Engineer: The target is a PqqD family protein from the TACK group, possibly just one domain of it: MAAEKLFRRGQLGETPQGEKLLVNDKGMAYLVSDPVIAIWSSFEGNTPEEVVQEVAAVIGRDPSEVREPIMQIVSQLKEAELLAPGE

The starting binder is a 120-residue nanobody: EVQLVESGGGLVQPGGSLRLSCAASGFTISDYSMAWFRQAPGKEREFVAESDEDLRLDYGASVVGRFTMSRDDSKNTVYLQMNSLRAEDTAVYYCAAFPRRYNYLSRIYWGQGTLVTVSS

Where is the site?

Analyst: It spans the target's strand residues E14, T15, E19, L21 and M28 to V32, helical V36, Q72, I73, Q76, L77 and A80, and loop residues P16, Q17, S33 and L82. Numbering is sequential along each chain, not by an antibody scheme. All structures and binding effects here come from computed models, not measurements.

Engineer: Each mutant builds on the best design so far. Does Y104G, in the nanobody's CDR3, improve predicted recognition of the target?

Analyst: No, predicted recognition worsens. Glycine removes an aromatic side chain and may loosen the loop, but neither this mutant nor the starting design docks reliably, so contacts cannot explain it.

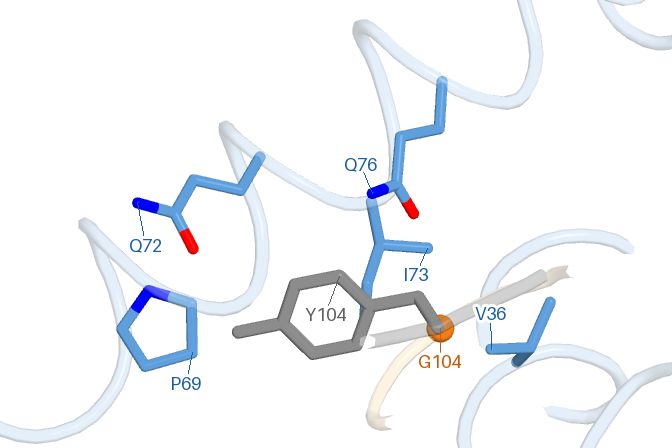
Y104G, with the old side chain gray, the new residue orange and target V36, Q72, I73 and Q76 blue. These views use one predicted model apiece and draw its polar contacts as dashes; the text counts only contacts that most of the models share.

Engineer: Is it correct that the CDR3 mutant L105P/I108T outperforms the starting design?

Analyst: Incorrect; it is predicted to underperform. Proline removes a backbone NH and threonine offers less hydrophobic surface, but the placement stays uncertain and their effects cannot be separated.

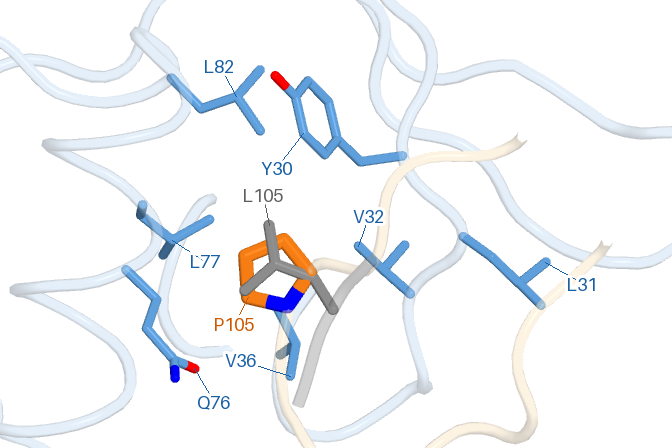
L105P with target Y30, V32, V36 and L77.

Engineer: Is predicted binding better after L105E, or not?

Analyst: Not better; it's worse. A charge in place of leucine would be costly if buried, though without a dependable pose that is conjecture.

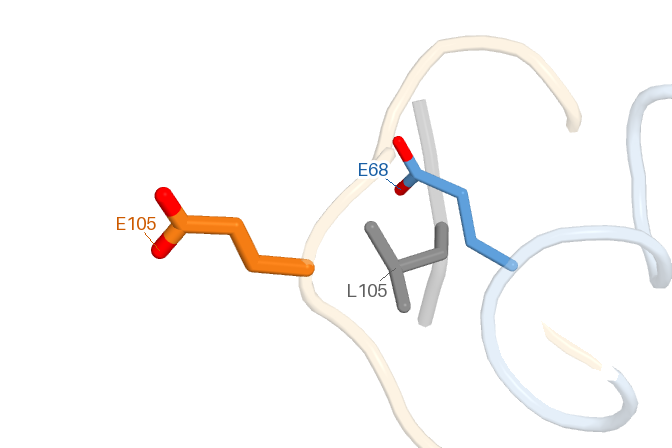
L105E near target E68, with the old binder laid onto the new pose.

Engineer: If we make L105F, do we lose affinity?

Analyst: Yes, predicted affinity falls, and docking remains unsettled. Phenylalanine is hydrophobic too, so shape may matter here as well.

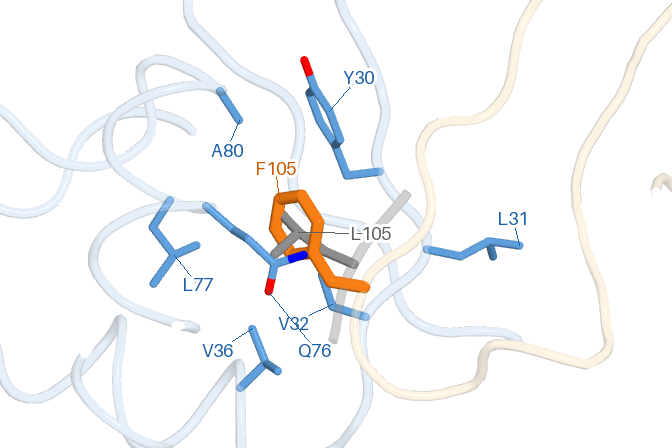
L105F with target Y30, V32, Q76 and L77.

Engineer: Does P99V, also in CDR3, tend to improve or spoil binding?

Analyst: It tends to improve predicted binding, and is carried forward. The nanobody now has a credible pose, although V99 makes no consistent target contact. Removing proline's backbone constraint may let the loop take a suitable shape.

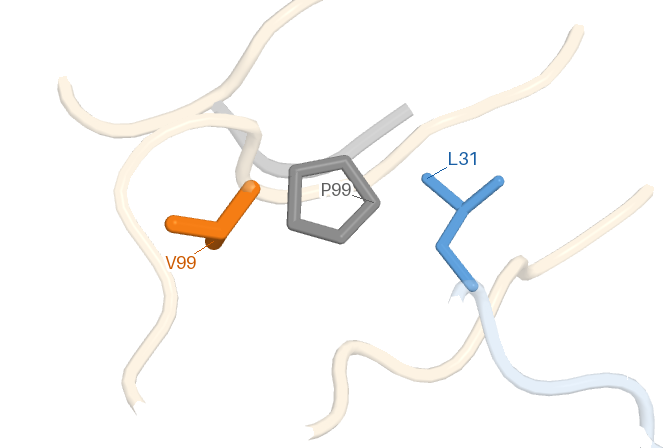
P99V with target L31.

Engineer: How does Y102Q, further along CDR3, affect the thermodynamic favourability of binding?

Analyst: It goes down sharply in the prediction. Y102 rests against target L31 and V32, while the glutamine mutant has no reliable placement. That nonpolar surface probably suits a broad ring better than a polar amide.

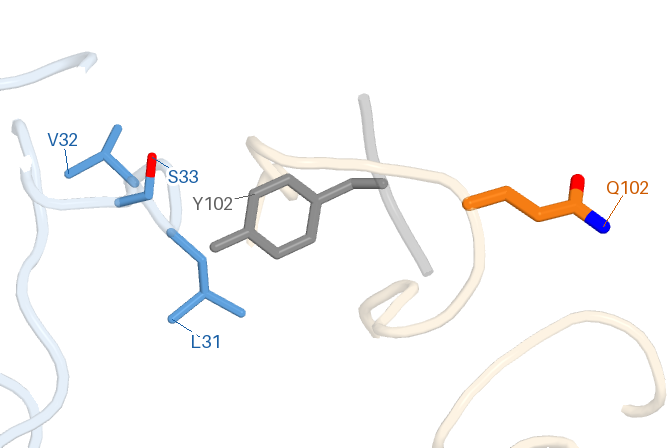
Y102Q laid onto the earlier design's pose, with target L31, V32 and S33.

Engineer: Does S106M, in the same loop, improve recognition?

Analyst: No, predicted recognition is far worse. S106 hydrogen-bonds to target L31, backbone to backbone, and with methionine the pose becomes uncertain. Such close pairing may leave little room for a long side chain.

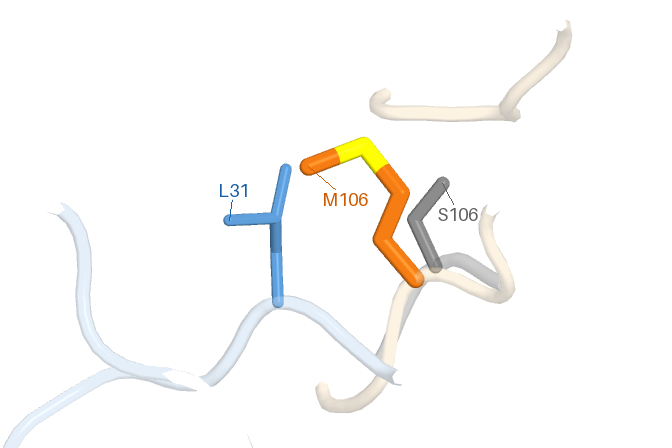
S106M with target L31.

Engineer: Is it correct that L55G, in CDR2, outperforms the best design so far?

Analyst: Incorrect; predicted performance is about on par, and L55 stays. Neither leucine nor glycine touches the target consistently, which probably explains the indifference.

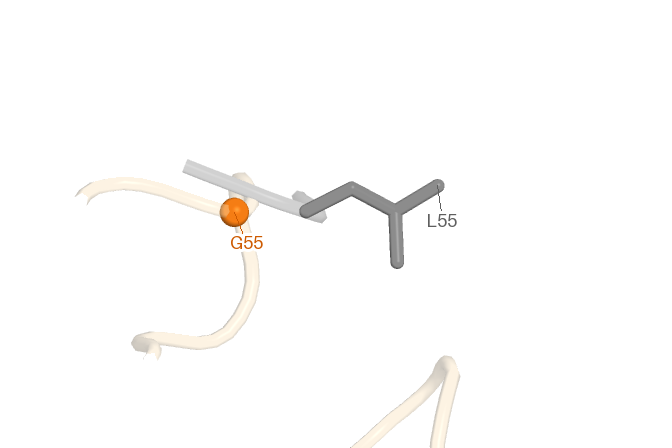
L55G, with no target residue close enough to draw.

Engineer: Is binding better after Y104N/L105M in CDR3, or not?

Analyst: Better, the prediction says, and both are kept. Y104 lies against target V36, Q72, I73 and Q76, hydrogen-bonding to Q72. N104 gives up Q72, keeps the others, hydrogen-bonds to Q76 and pairs its backbone with that of target S33. M105 retains leucine's contacts with target Y30, V32 and L77 but trades V36 for Q76. The nanobody's framework F47 also gains contact with target P16. A compact amide and a flexible hydrophobic chain may fit more closely, though neither can be credited alone.

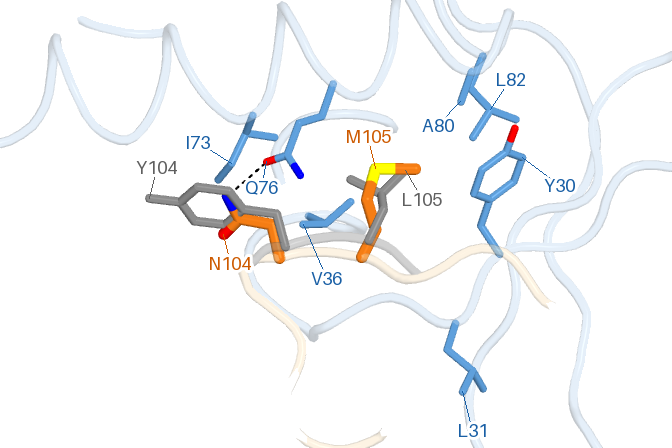
Y104N/L105M with target Y30, V36, I73 and Q76.

Engineer: If we make S106L, do we lose affinity?

Analyst: Yes, predicted affinity falls steeply. The pose in which serine's backbone bonds to target L31 is no longer dependable. Leucine, like methionine, is larger and lacks the hydroxyl; either difference could matter.

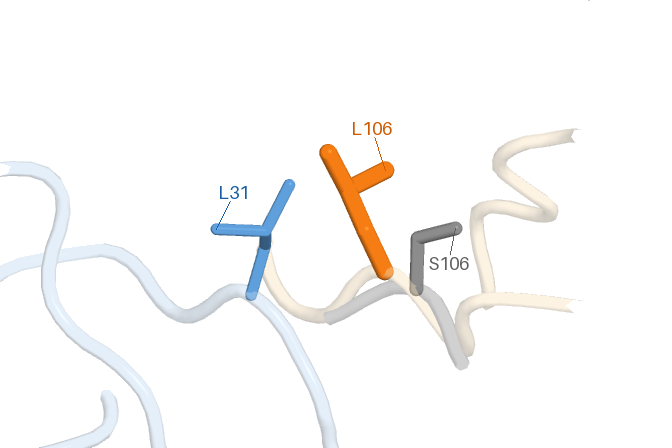
S106L with target L31.

Engineer: Does R107W, next along CDR3, tend to improve or spoil binding?

Analyst: It tends to spoil predicted binding badly. R107 lies along target M28 and Y30, whereas the mutant finds no convincing pose. A rigid indole may be unable to follow that surface as arginine does.

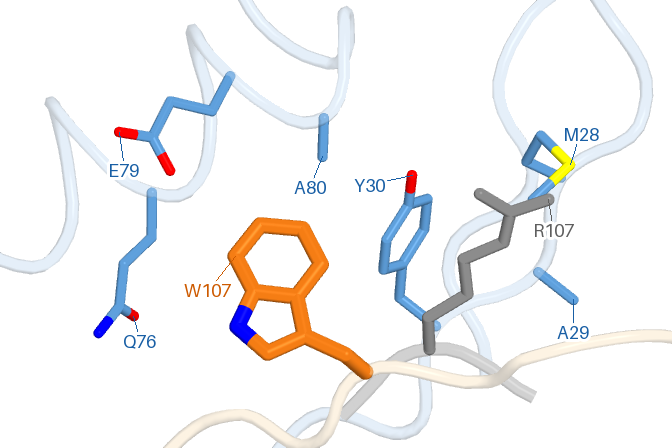
R107W with target M28, A29 and Y30.

Engineer: How does Y102S/N104R affect the favourability of binding?

Analyst: The predicted drop is large. Y102 covers target L31, V32 and S33 and hydrogen-bonds to the V32 backbone, while N104 bonds to target S33 and Q76. Together, the replacements leave docking uncertain. Losing the ring again is suspect, but arginine's bulk and charge could contribute.

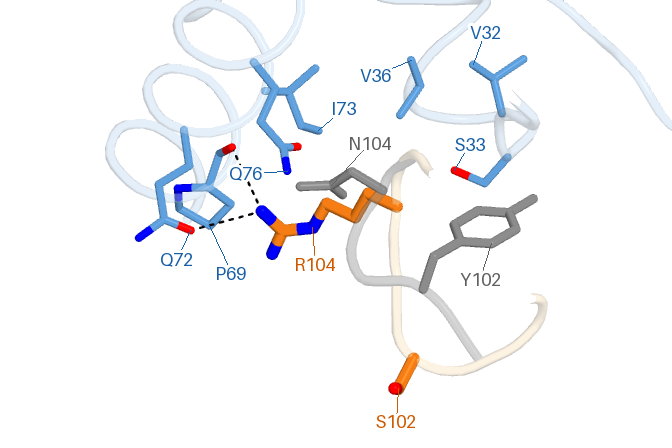
Y102S/N104R with target V32, S33, V36 and Q76.

Engineer: Does N103D/S106N, both in CDR3, improve recognition?

Analyst: No, predicted recognition worsens greatly. The backbones of N103 and S106 bond to target Q76 and L31 respectively, and the mutant lacks a trustworthy pose. Asparagine is another enlargement at 106, consistent with crowding, but the added charge at 103 may also be responsible.

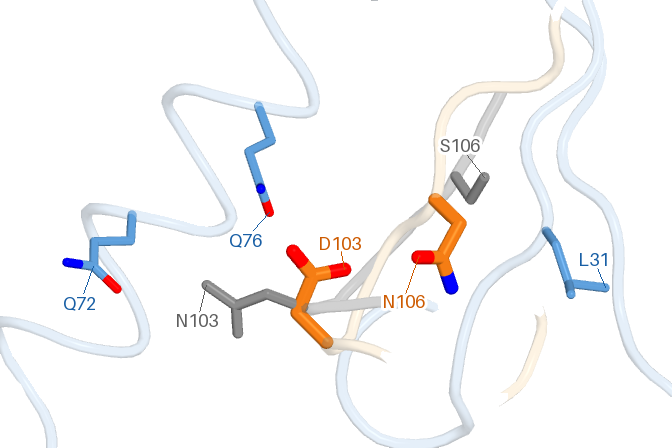
N103D/S106N with target L31, Q72 and Q76.

Engineer: Is it correct that E50N, in CDR2, outperforms the best design so far?

Analyst: Incorrect; it is predicted to underperform by a wide margin, with no secure placement. E50 only grazes target Q17, so its contacts don't explain so large a loss.

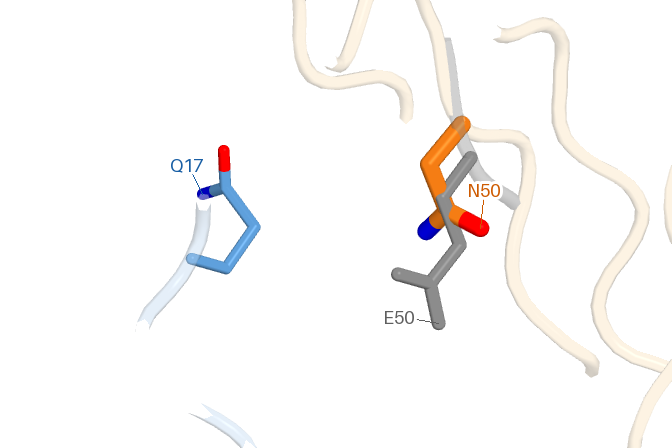
E50N with target Q17.

Engineer: Is binding better after M105I, or not?

Analyst: Not better; it is predicted to be worse. Isoleucine keeps target Y30, V32 and Q76 and picks up V36, but loses L77. Leucine and methionine both touch L77, so branching next to the backbone may limit a useful reach.

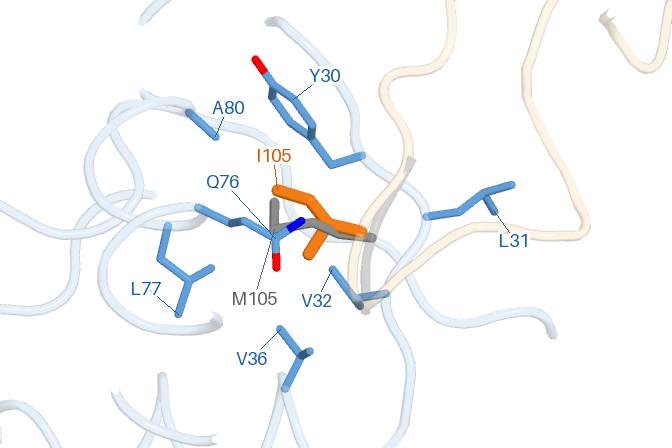
M105I with target Y30, V32, V36, Q76 and L77.

Engineer: If we make E50L/R107M, across CDR2 and CDR3, do we lose affinity?

Analyst: Yes, predicted affinity falls heavily. E50 brushes target Q17 and R107 rests on target M28 and Y30; the mutant cannot be placed with confidence. Both replacements remove a charge, and each position has proved sensitive alone, so either could be the cause.

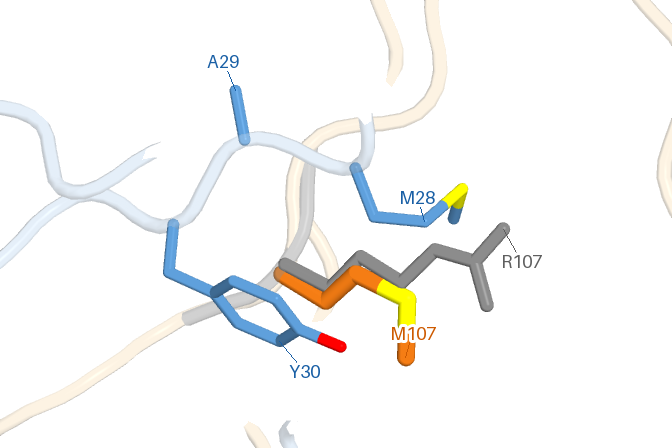
R107M with target M28, A29 and Y30.

Engineer: Does I108Y, in CDR3, tend to improve or spoil binding?

Analyst: It tends to improve predicted binding greatly, and is kept. Tyrosine preserves isoleucine's backbone bond to target A29 and its packing against A29 and L31, while extending to target T15 and L21. The larger ring probably covers this mostly nonpolar patch more fully. Elsewhere, the nanobody's framework R45 now meets target P16 and bonds to the E14 backbone, and its E50 hydrogen-bonds to target Q17.

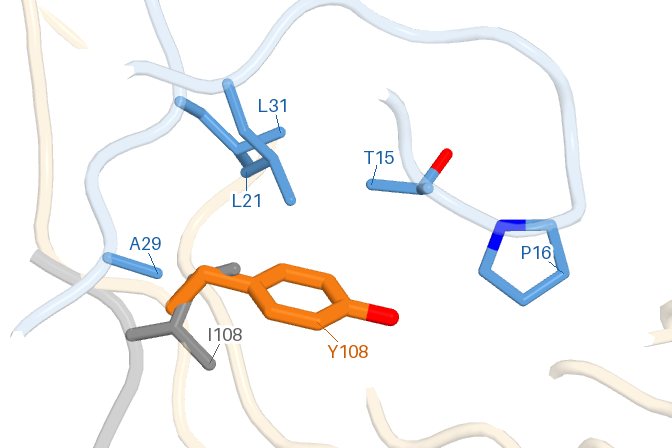
I108Y with target T15, L21, A29 and L31.

Engineer: Which design comes out best overall?

Analyst: P99V/Y104N/L105M/I108Y, which has a confidently modelled interface and is predicted to bind far better than the start: EVQLVESGGGLVQPGGSLRLSCAASGFTISDYSMAWFRQAPGKEREFVAESDEDLRLDYGASVVGRFTMSRDDSKNTVYLQMNSLRAEDTAVYYCAAFVRRYNNMSRYYWGQGTLVTVSS

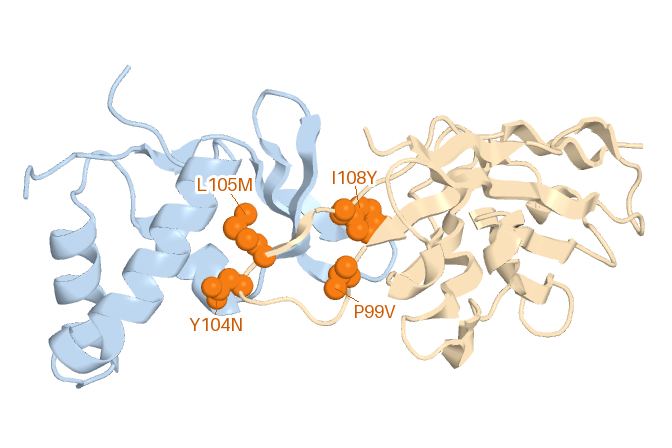
The final complex, target pale blue and binder pale orange, with side chains that differ from the start as orange spheres.

Engineer: What does this target want from a binder?

Analyst: The predictions favor a CDR3 that pairs its backbone with target A29, L31 and S33, through nanobody positions 108, 106 and 104. They favor tyrosine at 102 over target L31 and V32, tyrosine at 108 reaching T15 and L21, small serine at 106, and arginine at 107 along target M28 and Y30. Toward the helices, they favor asparagine at 104, bonding to target Q76, together with flexible, hydrophobic methionine at 105, reaching L77. Valine at 99 appears to help indirectly.

Around that core, the nanobody's F37, R45, F47 and E50 engage target E14, P16 and Q17, its R100 forms a salt bridge with target E19, and its F98 and W110 rest on target L31 and A29. Of these, only E50 is probed, and glutamate is favored. The predictions argue against proline at 99, losing the ring at 102, glycine at 104, glutamate, phenylalanine or isoleucine at 105, larger side chains at 106, and tryptophan at 107.